Designing a minibinder against a ThiamineS protein

The binder covers a patch of strands and loops on a ThiamineS protein from Micrococcales. Much of this surface is hydrophobic, made of phenylalanine, leucine and valine side chains, with a few charged residues and a loop whose backbone is open to hydrogen bonding. Every structure and every effect on binding described here is computed, and none has been measured.

The target sequence is: MAELHTRTAPGGTAGVDGRDRAPRTVTVRYFAAAEEVTGRSEEELVVAGGTIRDLRAALLARYGDAMGAVVRTGSFLVDGVVETDDAAPLAGRVDVLPPFAGG

The starting binder, 91 residues long, is: SEEGIKIIEAKLPSLLKPFKGQSKTFQEIMGEYIADYNEVKKEYKNAEGEEREEIREELKMAQKRILSYLGLAFKPNDELRKEVEELEALL

Folding the sequences together gives this model.
Amino acid sequence: MAELHTRTAPGGTAGVDGRDRAPRTVTVRYFAAAEEVTGRSEEELVVAGGTIRDLRAALLARYGDAMGAVVRTGSFLVDGVVETDDAAPLAGRVDVLPPFAGG
Amino acid sequence: SEEGIKIIEAKLPSLLKPFKGQSKTFQEIMGEYIADYNEVKKEYKNAEGEEREEIREELKMAQKRILSYLGLAFKPNDELRKEVEELEALL
């Protein structure tokens, strides 16, 4: 019944510290239907992973299906620039825009 | 490049003309971007040296925000969307 000394480091593992896994704080602004769903115009979120995909997942987890409809058809502005690539890195500010009205 | 910035400046009034009377969200965001662009443009006019280089990057970003949002707004209009995409390539 000897207790083991827990060694933590798996010494041979390379490339284990992915920057894409580090949490980051993002100021998120919400417009129109997104503002209605969240009940606020902005907030700060800590997002694991640091990409738009991670932000989308965090918003769905936090606000549920109503947010799912918004982010599925809407757009993100990362530091004020439209970003369509889910793998793109977040910046300090992201705007959530429901689908653009009209055409 | 500074030449790209000047080309875009000359085109913006015509690109913005079709959006009079747009949604509250568009007016709020585009209004914010245009106000920021005008302020940075004023600062750029009087800047020199390293400060001018830093303000030039802010000017490029201000134009990029406007063009990026116009590209989203022009999505159903291929002709205007392509024009915006061509202008974005100058930055």

The binder meets the target with its second and third helices. From the second helix, T25 lies on the target's F31, and I29 on the target's F31, L77 and L97. Binder E32 forms a salt bridge with target R29, and binder Y33 hydrogen-bonds to the backbone of target G80. From the third helix, K64, R65 and S68 follow the target loop from D79 to V82, while Y69 rests on the target's L97 and F100, L72 on its S75 and V82, and A73 on its F100.

Each trial mutates the parent sequence, meaning the best design so far, and is judged against it. Mutations always refer to the binder.

1. What does Y33W, in the second helix, do to the starting design? Predicted affinity is far lower, and the variant cannot be placed on the target with confidence. In the parent sequence, Y33 lies against the target's G80 and hydrogen-bonds to its backbone. Tryptophan is bulkier and lacks the hydroxyl, so it plausibly fits this spot poorly, though its own contacts are uncertain. The tyrosine stays.

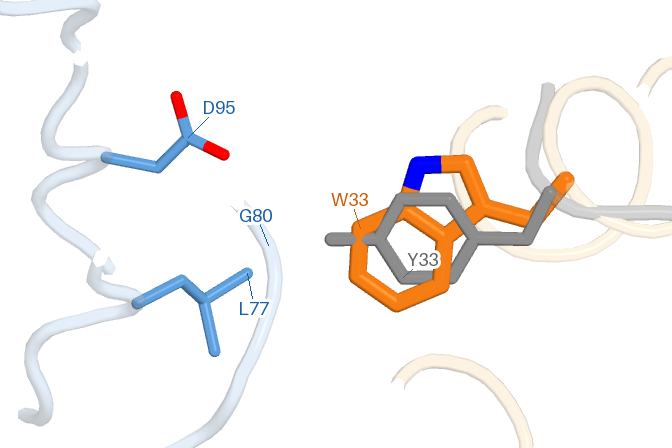
Y33W near target L77, G80 and D95, with the variant laid onto the earlier pose, the old side chain in gray, the new one in orange and target residues in blue. In every panel, a dashed line is a polar contact in that particular model; the text follows the consensus of the predictions, so the two can differ.

2. How does the design respond to F26M/N77S, in the second helix and a loop? Computed binding goes down sharply. Binder F26 only grazes the target's F100, whereas the flexible methionine settles against it, and binder position 77 has no lasting target contact as either residue. Nearby, the binder's I29 loses target L77, and its Y69 trades target L97 for L77. This rearranged hydrophobic packing may be the cost, but the trial cannot assign it to either mutation. The parent sequence is unchanged.

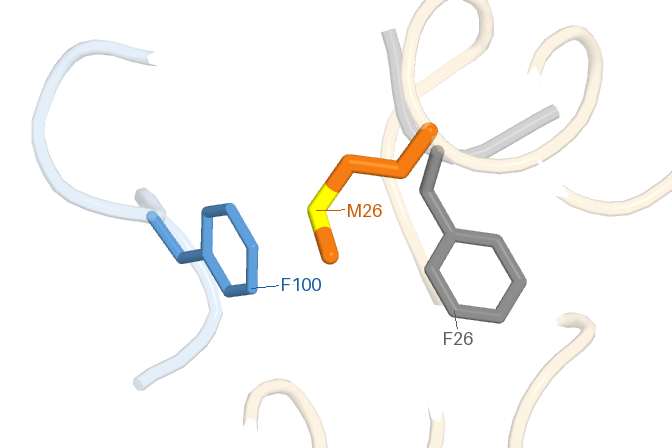
F26M beside the target's F100.

3. What comes of I29L/S68A, one mutation in each contacting helix? The modelled interaction gets much weaker, and no reliable pose emerges. Binder I29 normally sits among the target's F31, L77 and L97, and leucine, though equal in size, branches at a different carbon. Binder S68 rests on target V81 and V82 and hydrogen-bonds to the V82 backbone, and alanine has no hydroxyl to offer. Altered shape, lost hydrogen bonding or both could be responsible. Neither mutation is kept.

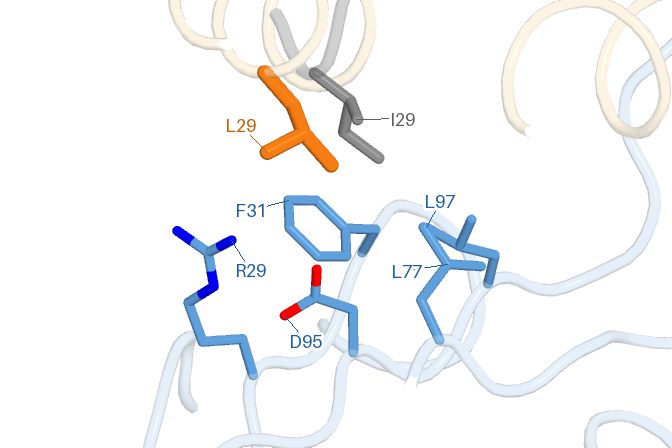
I29L among the target's R29, F31, L77, D95 and L97.

4. Where does E28M/K64V, in the second and third helices, leave the design? Predicted affinity is lower. Binder E28 only brushes target F31, and M28 makes a fuller contact with target A32. However, the long K64 side chain lies on target V81, while the short valine hardly reaches G80.

The pose also moves. Binder E32 and Y33 gain contact with target F31, and Y33 hydrogen-bonds to target D95, but the binder gives up T25 on F31, I29 on L77 and the salt bridge from E32 to the target's R29. The new contacts apparently do not repay the old, and the pair is dropped.

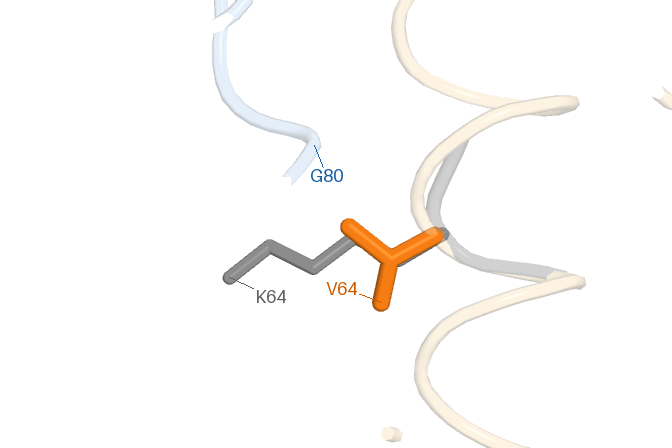
K64V near target G80, with the old binder laid onto the new pose.

5. What happens with Y69L/N77S, in the third helix and a loop? The modelled interaction gets stronger. Binder Y69 spans the target's L97 and F100, whereas the smaller leucine contacts F100 alone, and binder T25 now reaches F100 as well. Binder S77, like the asparagine before it, holds no steady contact. A compact nonpolar side chain may let the helices sit more comfortably on this hydrophobic patch, although this trial alone cannot separate the two mutations. Both enter the parent sequence.

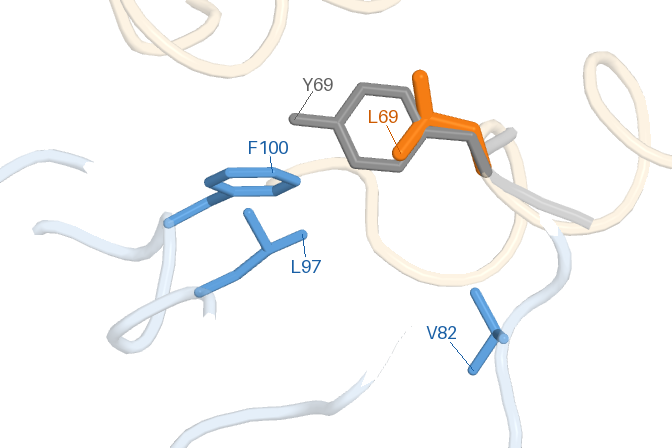
Y69L with the target's V82, L97 and F100.

6. How does the new parent sequence take L69K/F74Y, in the third helix and the loop after it? Computed binding falls a long way, and the position of the binder becomes uncertain. Before the change, binder L69 lies on target F100 and binder F74 on target A101. Lysine would bring a charge into hydrophobic surroundings, where shedding water is costly, and tyrosine adds a hydroxyl to the ring at 74. The charge is the likelier problem on chemical grounds, but that is an inference. Both are discarded.

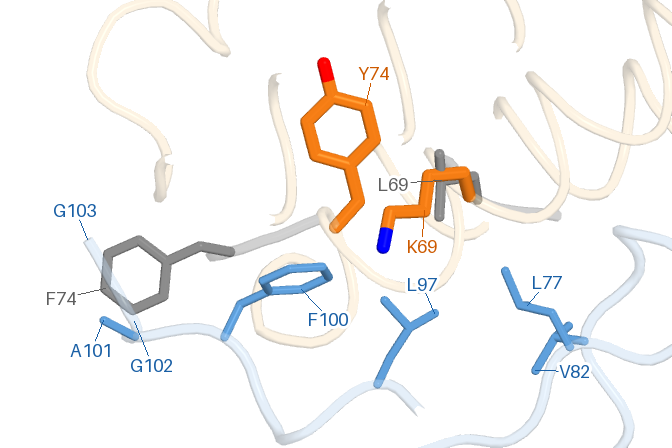
L69K/F74Y near the target's L77, V82, L97 and F100 through G103.

7. What is the effect of K64R/F74S, in the same helix and loop? Predicted affinity is about the same. Binder R64 lies on target V81 just as lysine does, in keeping with their similar length and charge. Binder S74 retains only a trace of the contact that phenylalanine makes with target A101. Unless the two effects cancel, that aromatic contact contributes little. The parent sequence stays as it is.

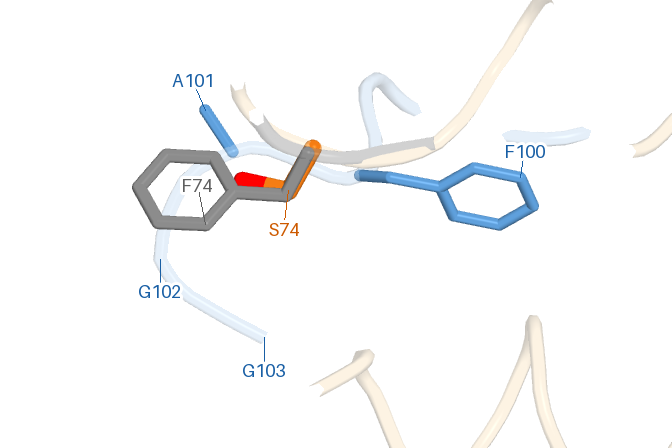
F74S beside the target's F100, A101, G102 and G103.

8. What does L69R do by itself in the third helix? The modelled interaction weakens greatly. Arginine gives up leucine's contact with target F100 and only skims target L77 and L97. The pose shifts, separating binder F26 from F100, binder I29 from L97, and the packing of binder S68 from V82. This single mutation, together with the lysine in trial 6, suggests that a long, positively charged side chain is ill suited to this nonpolar site. Leucine remains.

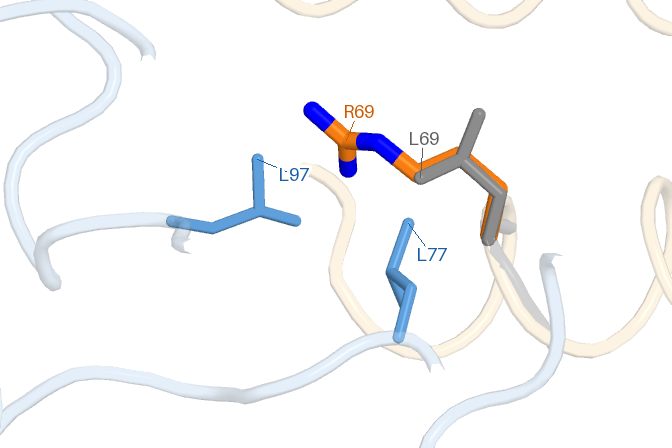
L69R near target L77 and L97, with the old binder laid onto the new pose.

9. How does F26M, in the second helix, fare alone on the current parent sequence? Computed binding goes up. Here both phenylalanine and methionine at binder position 26 rest against target F100, and binder L69 actually loses its contact with that ring. The contacts do not explain the gain, though methionine may adapt to the space more easily. F26M joins the parent sequence.

This variant differs from that of trial 2 only in having leucine instead of tyrosine at binder position 69. With M26 and S77 present, the predictions therefore strongly favor leucine, and a mutation from an unfavorable pair can deserve a second look in a different setting.

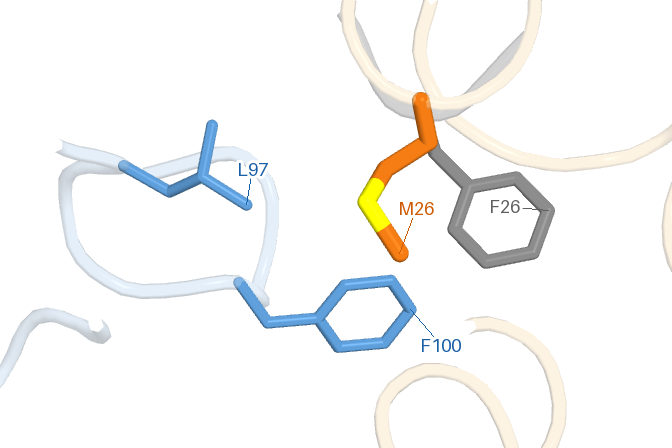
F26M with the target's L97 and F100.

10. What does I29L/S68A do now that the surrounding residues have changed? Predicted affinity is again far lower, with no trustworthy pose. In the parent sequence, binder I29 still nests among target F31, L77 and L97, and binder S68 still touches target V81 and hydrogen-bonds to the V82 backbone. The repeat suggests that at least one of these residues matters in both settings, without showing which. Both are retained.

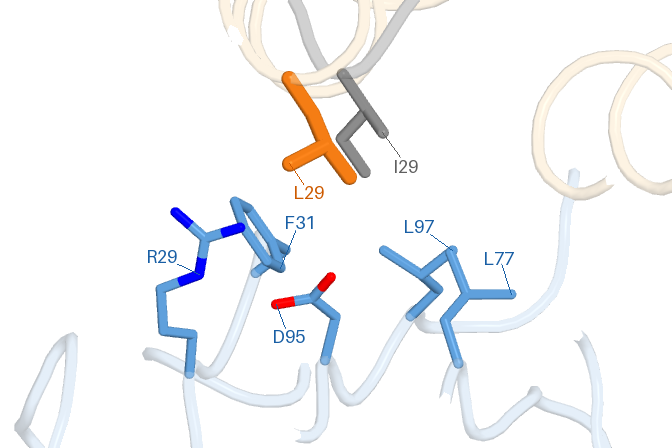
I29L surrounded by target R29, F31, L77, D95 and L97.

11. What follows from E28R/E39K, two charge reversals in the second helix? Computed binding hardly moves. Neither glutamate has a steady target contact, nor does the new K39. Binder R28 comes close to the target's R29, which places like charges together, but flexible surface side chains can be screened by water, and this may limit any penalty. The pair is not adopted.

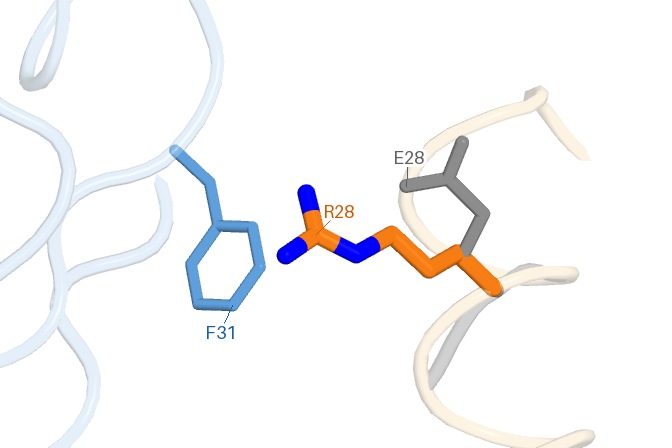
E28R near the target's F31.

12. And what of E39K alone? The modelled interaction is essentially unchanged. Binder position 39 makes no lasting contact with the target, whichever charge it carries. Read beside trial 11, this suggests that E28R is also close to neutral. The parent sequence keeps its glutamate.

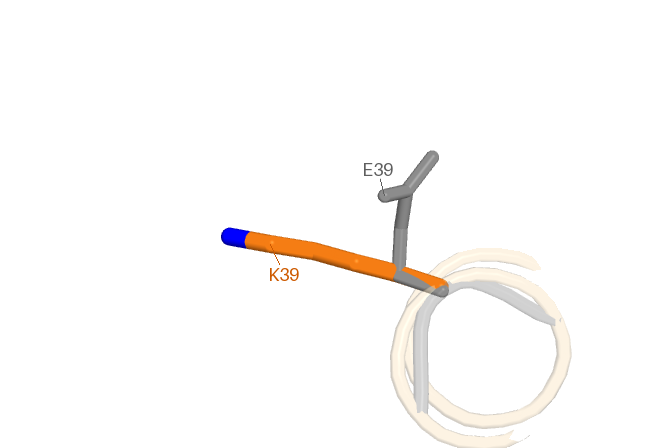
E39K, with no target residue close enough to draw.

13. What does A10E do in the first helix? Predicted affinity stays roughly level. Neither alanine nor glutamate engages the target from this position, so the added negative charge has no evident partner to attract or repel. The mutation is not carried forward.

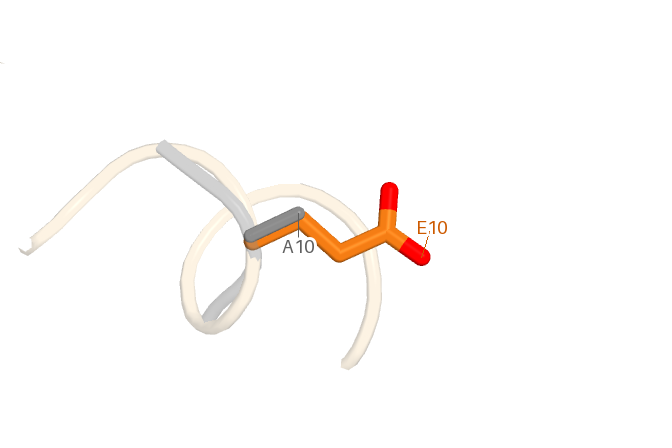
A10E, with no target residue within drawing range.

14. How does the combination A10E/E28R behave? Computed binding is much as before. Binder E10 again stays clear of the target, and binder R28 just brushes target F31, where the glutamate has no steady contact. So light a touch at the rim of the interface seems to count for little. The parent sequence stands.

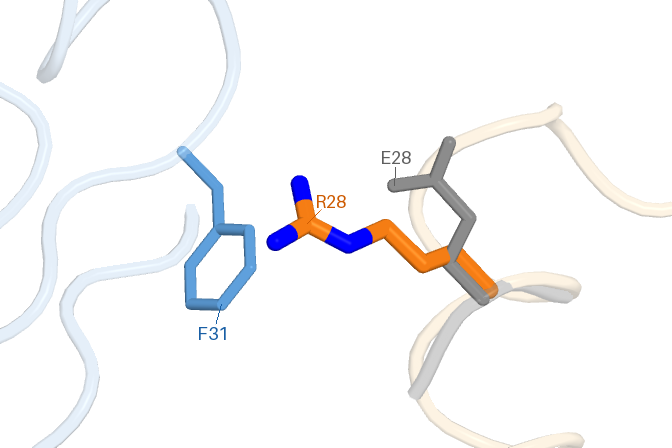
E28R beside target F31.

15. What is the result of K11N, in the first helix? The modelled interaction is about as strong as before. The mutation removes a positive charge at a position where neither residue holds on to the target. Elsewhere, binder S23 comes to rest on target F100, but this added contact brings no clear predicted gain. The lysine stays.

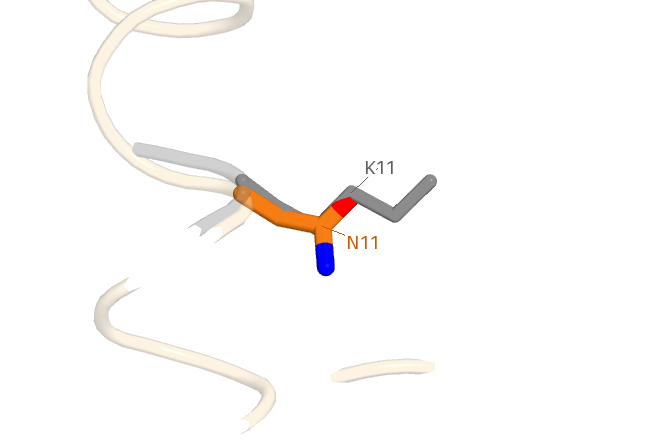
K11N, with no target residue near enough to show.

16. What happens when T25M/L72K alters both contacting helices? Predicted affinity drops steeply. Binder T25 touches target F31, and the longer methionine extends to L97, P98 and F100 as well. Binder L72 lies on target S75 and V82, and lysine keeps only V82. The lysine may put a charge where nonpolar packing is needed, or the methionine may crowd its neighbors, and the pair cannot distinguish these. Broader contact at one position is no guarantee of a higher predicted affinity. Neither mutation is kept.

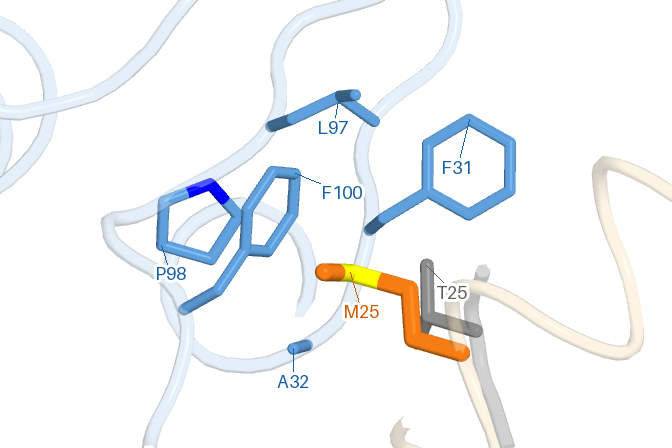
T25M with the target's F31, A32, L97, P98 and F100.

17. What does K11N/E48S, in the first helix and a loop, bring? Computed binding shows no real change. Neither binder position has a steady target contact before or after. As in trial 15, binder S23 picks up target F100 to no apparent benefit, and the parent sequence is left alone.

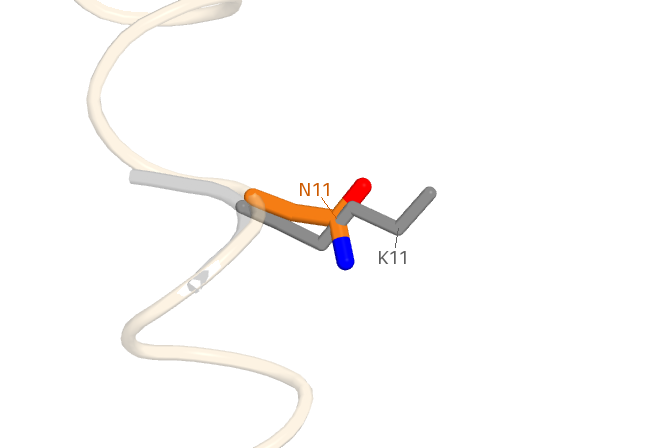
K11N, with no target residue close enough to appear.

18. How does E32D/A73I, in the second and third helices, turn out? The modelled interaction gets weaker. Aspartate keeps glutamate's charge but is one carbon shorter, and binder D32 no longer forms the salt bridge with target R29. Binder A73 has no steady contact in the current parent sequence, and isoleucine reaches target F100, while binder I29 loses target L77.

The salt bridge and the L77 contact also vanish in trial 4, so their loss is a reasonable explanation, although neither mutation is tested alone. The pair is set aside.

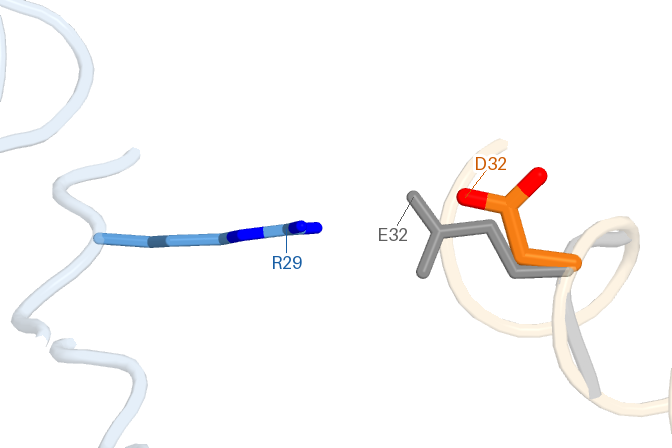
E32D beside the target's R29.

19. What does I34V do in the second helix? Predicted affinity is about equal to that of the parent sequence. Valine is one methylene group smaller than isoleucine, and neither makes a steady target contact. The pose shifts, for reasons the contacts do not reveal, and the isoleucine is kept.

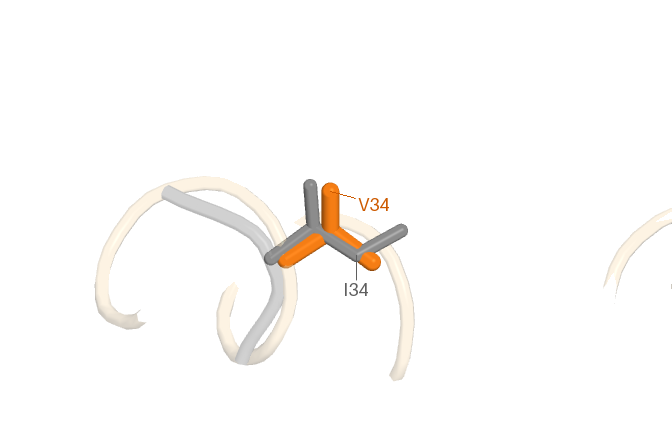
I34V, with no target residue close enough to be drawn.

The best design is the one from trial 9, carrying F26M/Y69L/N77S. Its predicted affinity is far higher than that of the starting binder, and its interface is modelled with confidence.

Its sequence is: SEEGIKIIEAKLPSLLKPFKGQSKTMQEIMGEYIADYNEVKKEYKNAEGEEREEIREELKMAQKRILSLLGLAFKPSDELRKEVEELEALL

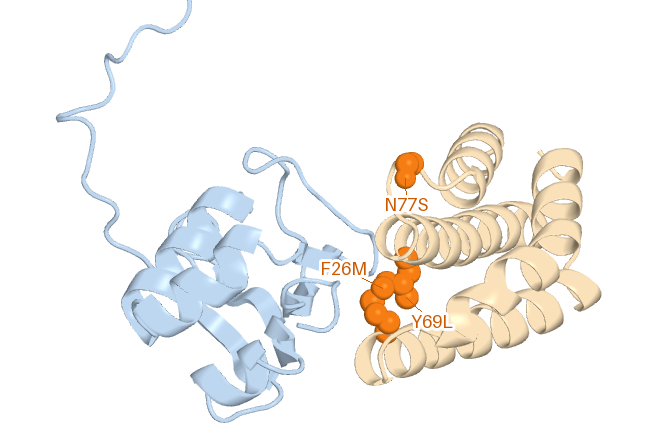
The final complex, with the target in pale blue, the binder in pale orange and the side chains that differ from the start as orange spheres.

For this target, the predictions favor well-fitted, uncharged side chains over the hydrophobic patch. Binder I29 covers the target's F31, L77 and L97, with T25 on F31, M26 on F100, and L72 on S75 and V82. At binder position 69, leucine is the favored residue among those tried, even though it has no steady target contact in the final model, and methionine is favored at 26 when that leucine is present.

Around the patch, the predictions favor keeping polar groups that reach their partners: binder E32 for target R29, Y33 for the G80 backbone and S68 for the V82 backbone. A long side chain, lysine or arginine, suits binder position 64 on target V81. Binder R65 rests on target G80 and forms a backbone hydrogen bond and a salt bridge with target D79, while lying near the like charge of target R93, but it is never varied. Support for binder positions 25, 29, 32, 64, 68 and 72 comes only from paired mutations, so their individual weights remain uncertain.

The predictions argue most directly against tryptophan at binder position 33 and arginine at 69, and against the pairs I29L/S68A, L69K/F74Y and T25M/L72K. They also disfavor F26M/N77S while Y69 remains and, less strongly, the pairs that shorten E32 or K64. The mutations tried at binder positions 10, 11, 34, 39 and 48, which lack steady target contacts, leave computed binding about where it is.